# Designing a nanobody against UmuD

The target is the error-prone repair protein UmuD from Hydrogenophilus.

Target sequence: MYSTGFPSPAEHEWEKPLSLDRYLIAHPLATFFMRVGGDSLIAHGIHPGDILIVDRAVTPKVGDWVIAVEAGSFAVRCVERGQPLMVWGVVVGIARKLR

Starting nanobody, numbered sequentially rather than by an antibody scheme: QVQLQESGGGLVQAGSSLRLACAATGSTSSIRTMGWYRQAPGKQRGMVAIITSGGTTKYADSVKGRFTISRDNAKNTVYLQMNSLKPEDTATYYCHAEAIYPSSDIWLEAFYWGQGTQVTVSS

Predicted starting complex, target first:
């Protein structure tokens, strides 16, 4: 039996096992997976091979990492105050296999 | 930026044939690989067949010699010809696409799925 430790527990919620899908995916029909290539974002904790979990139903806010539409393609950007972006979806999580 | 729509599923008798189609729309020039996966109740989704934009194919052992994947690049459509169908081929068949989006900083490989089409093979 596992507890997530995030919401106030109802008796039934803390009896449910942890599932990464339930933890990371709030809107399954609006959620997409994208694998990162290249190493230019390592300083920001985004490594080659990472799977970005992208939610298109989340409203972006300052400090979020997002998939932005640029020049007919996608780019990974951090939302900054006063910087307009054409946001496609918000990166809500990262999965990294170490093996 | 890519949408996938399957068609061609149905109920057939063992030994029959079906042809599935999956049409891709949106940013289709970014698609590197398309294919078919299937999932029977209580089982994990497994690869059936994949095809690259260059025409290279790969098949699951259970379907080799019976199923053929092909691609019409002009229509951005992939087909799965399923011959000599068996009851164990009964599953929901999902179209899958992998797209690559270059960027100035990094590139992204995106994974897209269709909603699935049911294939039922009765004995």
């Amino acid at each position: 039996m596992y507890s997530t430790g995030f919401p106030s527990p109802a008796e039934h919620e803390w009896e449910k096992p942890l599932s990464l899908d339930r933890y990371l995916i709030a809107h399954p029909l609006a959620t997409f997976f994208m694998r990162v290539g290249g190493d230019s974002l390592i300083a920001h904790g985004i490594h080659p091979g990472d799977i970005l979990i992208v939610d298109r139903a989340v409203t972006p806010k300052v400090g979020d990492w997002v998939i932005a539409v640029e020049a007919g393609s996608f780019a990974v950007r951090c939302v900054e105050r006063g910087q307009p972006l054409m946001v496609w979806g918000v990166v809500v999580g990262i999965a990294r296999k170490l093996r | 930026q890519v949408q996938l729509q399957e068609s061609g599923g149905g109920l057939v008798q063992a030994g029959s044939s079906l042809r599935l189609a999956c049409a891709a729309t949106g940013s289709t020039s970014s698609i590197r690989t398309m294919g078919w996966y299937r999932q029977a109740p209580g089982k994990q989704r497994g690869m059936v067949a994949i095809i690259t934009s260059g025409g290279t194919t790969k098949y699951a052992d259970s379907v080799k010699g019976r199923f053929t994947i092909s691609r019409d690049n002009a229509k951005n459509t992939v087909y799965l010809q399923m011959n000599s169908l068996k009851p164990e081929d009964t599953a929901t068949y999902y179209c899958h696409a992998e797209a690559i989006y270059p960027s100035s900083d990094i590139w992204l490989e995106a994974f897209y799925w269709g909603q699935g089409t049911q294939v039922t093979v009765s004995s």

All structures and binding effects here are computed predictions, not experimental measurements.

## CDR3 and the strands around target M34 and F74

Trial 1 makes the change Y101->L in the binder's CDR3 loop, where the tyrosine rests against target F74. Predicted binding is weaker than for the starting design, which remains the reference, the best design so far. The leucine touches target M34 and F74, and binder P102 and S104 gain backbone hydrogen bonds to F74, but binder A110 leaves M34. The loop seems to rearrange without making up for the lost ring.

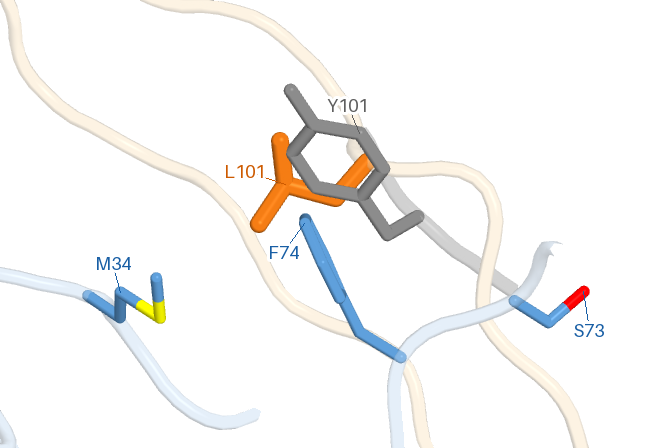
Y101->L beside target M34, S73 and F74, with the old side chain gray, the new one orange and target residues blue. The close-ups each come from a single predicted structure, whose polar contacts are dashed; the text counts only contacts that most of the models share.

In trial 2, L108->Y replaces a leucine nestled among target M34, V36, F74 and V76. The variant is far less likely to bind, by the model. No reliable pose emerges, but the tyrosine may be too bulky or polar for this hydrophobic patch.

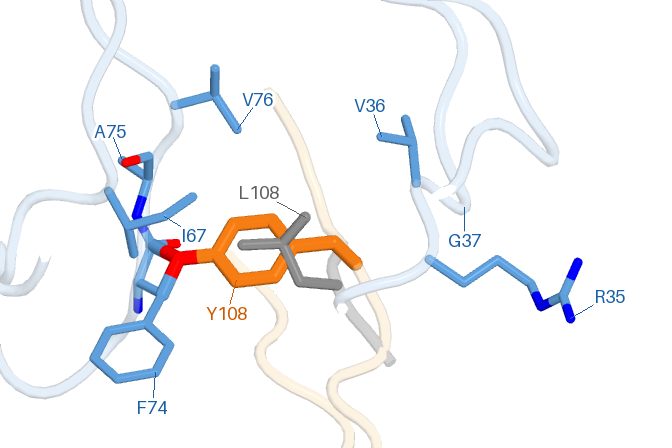
L108->Y among target V36, I67, F74 and V76.

Trial 3 combines Y101->H, E109->D and F111->L. Binder Y101 touches target F74, E109 forms a salt bridge and a backbone hydrogen bond with target R35, and F111 lies against target F33 and R35, pairing with the F33 backbone. Predicted binding is reduced. The binder's placement is uncertain, and the loss cannot be assigned to one change.

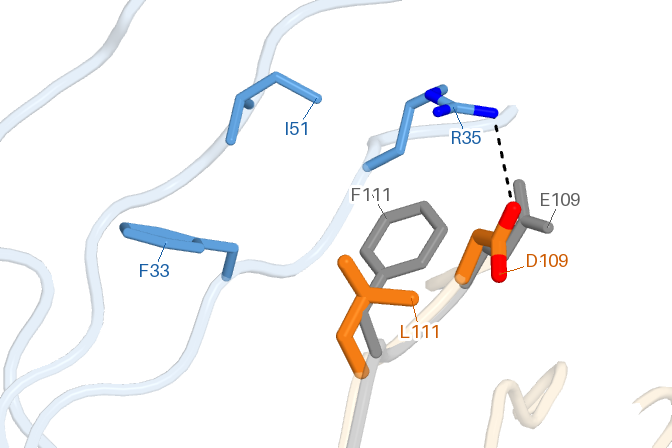
E109->D and F111->L near target F33, R35 and I51.

Trial 4 makes S103->R, L108->S and A110->G. Binder S103 grazes target F74, L108 fills the hydrophobic patch, and A110 contacts target M34. Together the changes are predicted to diminish binding sharply. There is no dependable pose, though removing nonpolar surface at positions 108 and 110 is a plausible cause.

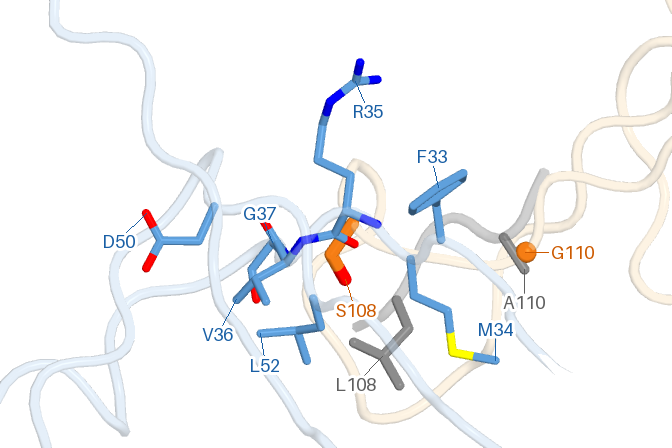
L108->S and A110->G, overlaid on the reference pose near target M34, V36 and L52.

Trial 5 pairs S103->N, at the fringe of target F74, with A110->F, where alanine meets target M34. Predicted binding is much weaker. The model cannot place the binder with confidence; perhaps this version of the loop cannot accommodate the larger side chains.

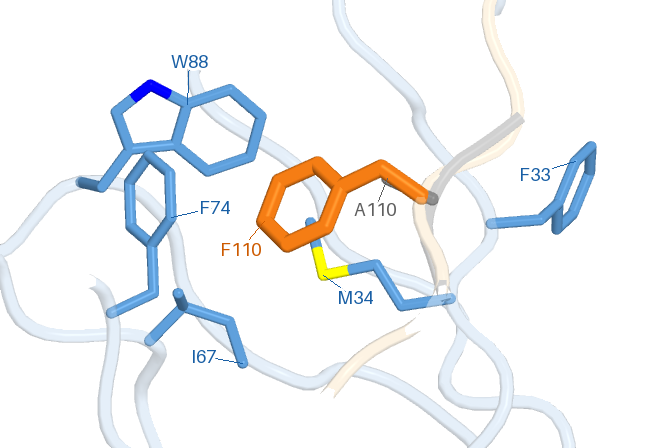
A110->F near target F33, M34, F74 and W88.

## The flanks at target L41 and W88

Trial 6 introduces I106->Y and F111->D. Binder I106 contacts target V36 and L41, while F111 lies along target F33 and R35. Predicted binding is improved, and this variant becomes the reference.

Y106 packs against target L41 and V76 and hydrogen bonds to the V76 backbone, and binder D105 gains a hydrogen bond to target S40. D111 makes no lasting contact, and binder A110 and Y112 lose their packing. Tyrosine's combination of a ring and a hydroxyl may outweigh these losses, but neither change is tested alone.

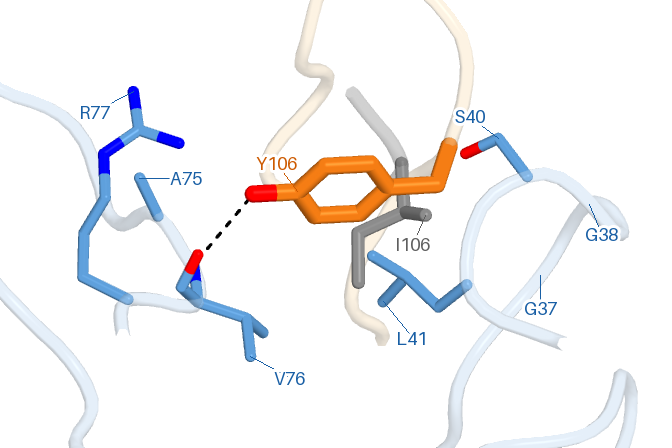
I106->Y beside target S40, L41 and V76.

Trial 7 makes A110->F alone, where the alanine now only brushes target F33 and M34. The change is predicted to boost binding and is carried forward. F110 reaches target F32, F33, M34 and W88, a nonpolar cluster that probably suits its ring. Binder Y101 and L108 also gain contacts with target S73 and F74 respectively, although D105 loses its added hydrogen bond.

The same change was part of a large predicted loss in trial 5. Releasing neighboring position 111 may have made room for the ring, though the two variants also differ at positions 103 and 106.

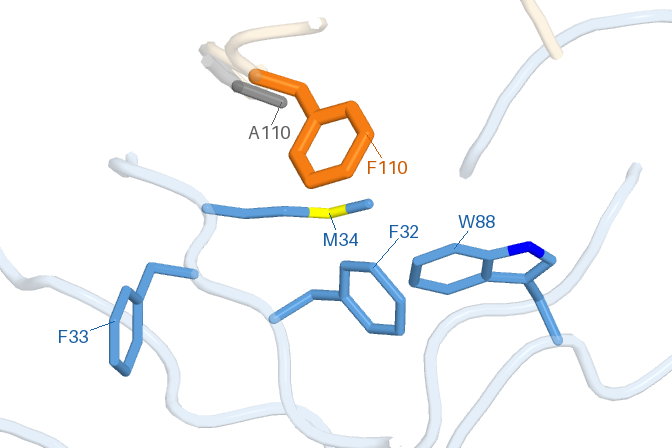
A110->F with target F32, F33, M34 and W88.

Trial 8 combines S27->Y, P102->D and F110->W. Binder S27, in CDR1, has no stable contact, P102 skims target S73, and F110 occupies the cluster around target W88. By the model, the variant is much less likely to bind. W110 touches target M34 and F74 but misses F32, F33 and W88, while binder L108 loses M34 and F74. Y27 and D102 hold no contacts. The larger ring may compete with L108, although the other changes could contribute.

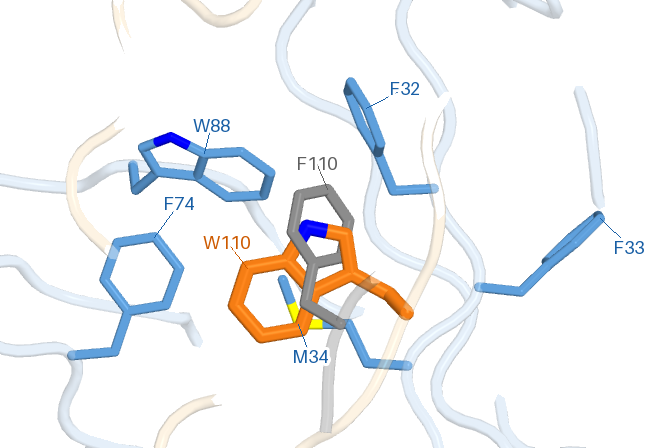
F110->W near target F32, M34, F74 and W88.

## Around target F74 and the F33 to G37 strand

Trial 9 applies Y101->L to the current reference, whose tyrosine contacts both target S73 and F74. Predicted binding is greatly reduced. The leucine keeps only F74; binder L108 loses target M34, and F110 loses target F33. New hydrogen bonds to target G72 and S40 evidently do not compensate. Together with trial 1, this suggests that tyrosine helps position the rest of CDR3.

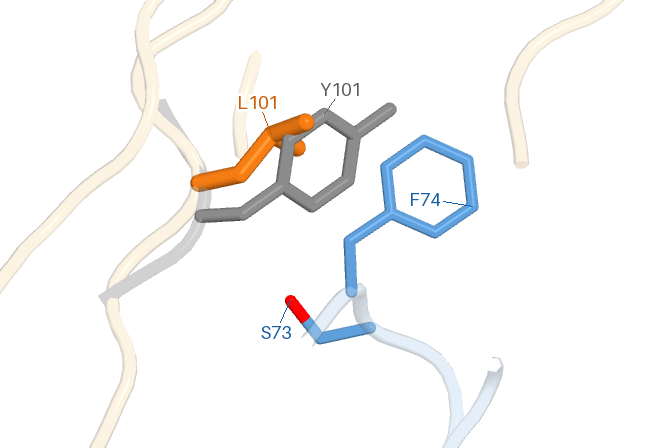
Y101->L beside target S73 and F74.

Trial 10 makes T56->S in CDR2, with E98->A and F110->P in CDR3. Of the old residues, only F110 steadily touches the target, at F32, F33, M34 and W88. The set is predicted to diminish binding severely. Proline retains only M34, and binder E109 loses its salt bridge to target R35. Binder D111 and Y112 pick up contacts with target F33 and F32, apparently too little to replace the ring.

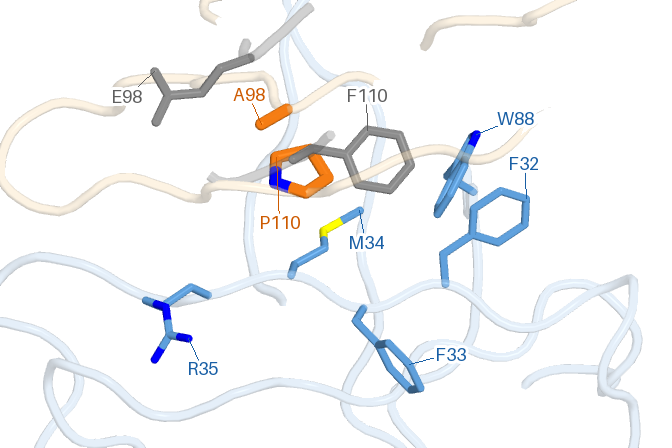
F110->P and E98->A with target F32, M34, R35 and W88.

In trial 11, Y101->I replaces the ring on target S73 and F74, and E109->Y replaces the charged partner of target R35. Predicted binding is far weaker. Y109 keeps the backbone bond and packing with R35 but cannot form a salt bridge. I101 touches only F74, and binder L108 loses target M34 and F74. The missing charge, the altered packing or both could be responsible.

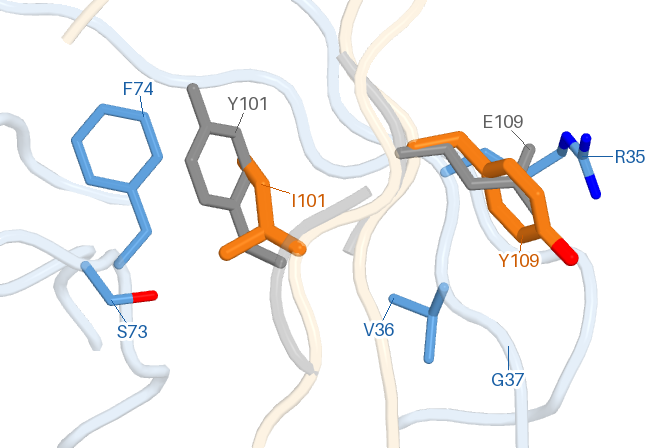
E109->Y and Y101->I near target R35, S73 and F74.

Trial 12 brings together S27->F, W107->L and E109->R. Binder S27 has no regular partner, W107 covers target G37 and G38 and bonds to the G37 backbone, and E109 pairs with target R35. The model rates this variant far less likely to bind. Its pose is unresolved, but arginine could repel R35, and leucine may cover the glycines less well than a flat ring.

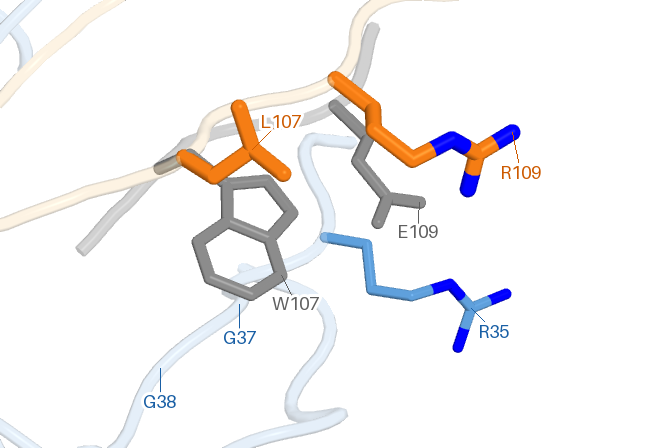
W107->L and E109->R, overlaid on the reference pose by target R35, G37 and G38.

Trial 13 couples S30->G, at a CDR1 position without steady contacts, with F110->P, where the ring sits against the target's W88 cluster. Predicted binding is strongly reduced. No trustworthy pose is available, but as in trial 10, losing the ring and constraining the backbone are likely causes.

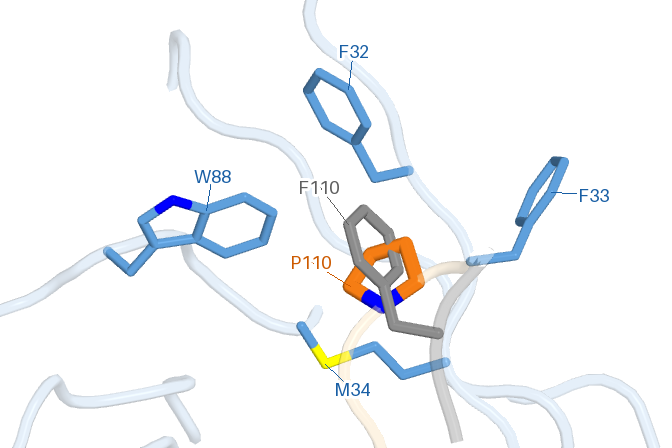
F110->P, overlaid on the reference pose by target F32, F33, M34 and W88.

## The target's A75 strand and the binder's periphery

Trial 14 makes T56->S, E98->A and S103->N, at three positions with no persistent target contact. Predicted binding is stronger, and all three changes enter the reference. N103 hydrogen bonds to the backbone of target F74 and rests on A75, while S56 and A98 remain unengaged and binder F110 loses target F33. The asparagine amide offers the most direct explanation, but its effect is not isolated.

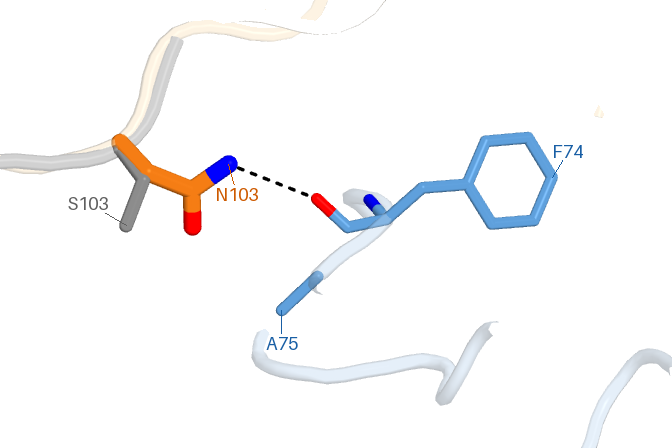
S103->N beside target F74 and A75.

Trial 15 combines Y101->L, D105->K and L108->G. Binder Y101 contacts target S73 and F74, D105 has packing and a backbone hydrogen bond with target S40, and L108 touches target M34, V36, F74, A75 and V76. These changes are predicted to diminish binding greatly. The model settles on no clear pose. Removing the central leucine side chain probably leaves a cavity, and Y101->L is already unfavorable alone.

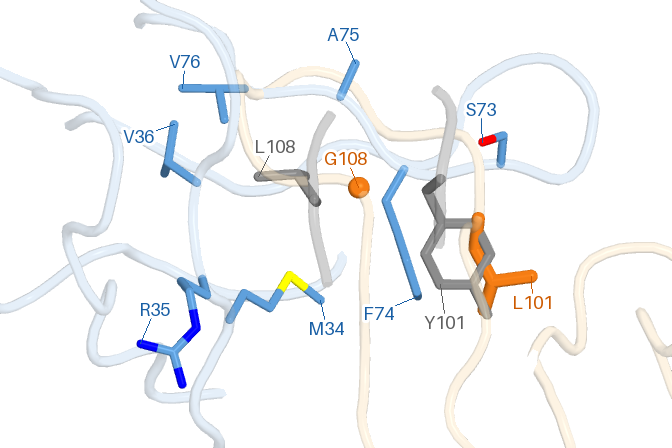
L108->G and Y101->L, overlaid on the reference pose near target M34, V36, F74 and V76.

Trial 16 makes S30->N, replacing a serine that has no stable target contact. Predicted binding is essentially unchanged, so the reference keeps S30. The asparagine likewise finds no partner, which probably explains the result, although binder F110 regains target F33.

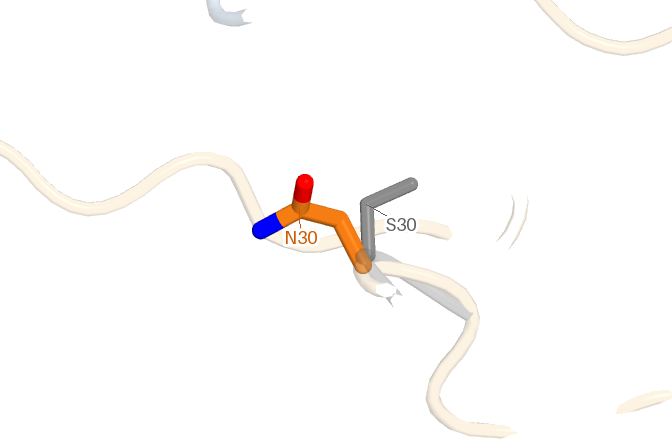
S30->N, with no target residue near enough to draw.

## The interface as a whole

The best design is that of trial 14, carrying T56->S, E98->A, S103->N, I106->Y, A110->F and F111->D. Its predicted binding is much stronger than that of the starting design, and its interface is modelled with confidence.

Final sequence: QVQLQESGGGLVQAGSSLRLACAATGSTSSIRTMGWYRQAPGKQRGMVAIITSGGSTKYADSVKGRFTISRDNAKNTVYLQMNSLKPEDTATYYCHAAAIYPNSDYWLEFDYWGQGTQVTVSS

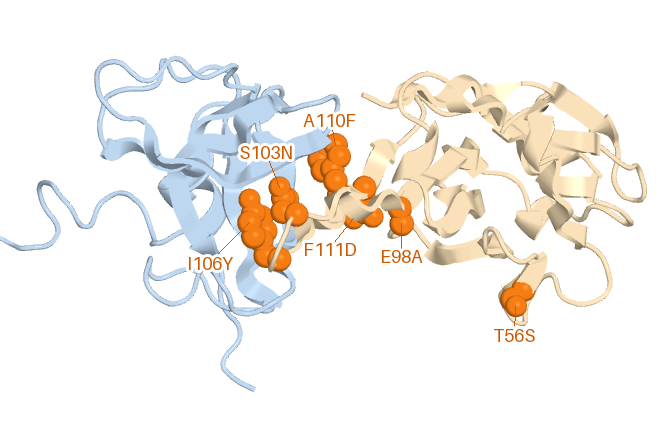
The final complex, with the target pale blue, the binder pale orange and side chains that differ from the start as orange spheres.

The predictions favor a CDR3 that pairs its backbone with target R35 and G37 and covers the nonpolar surface alongside. The clearest preferences, each supported by a single change, are tyrosine at binder position 101 against target S73 and F74, leucine at 108 among target M34, V36, F74 and V76, and phenylalanine at 110 against target F32, M34 and W88. The benefit of F110 appears only in designs that also carry Y106 and D111.

Combined changes give more tentative support to binder N103 and Y106, whose polar groups reach the target's backbone. They also favor keeping D105 at target S40, the flat ring of W107 over target G37 and G38, and the negative charge of E109 opposite target R35.

The predictions disfavor aliphatic replacements at binder position 101, bulky or very small residues at 108, loss of glutamate at 109, and tryptophan or proline at 110, although several of these are tested only alongside other changes.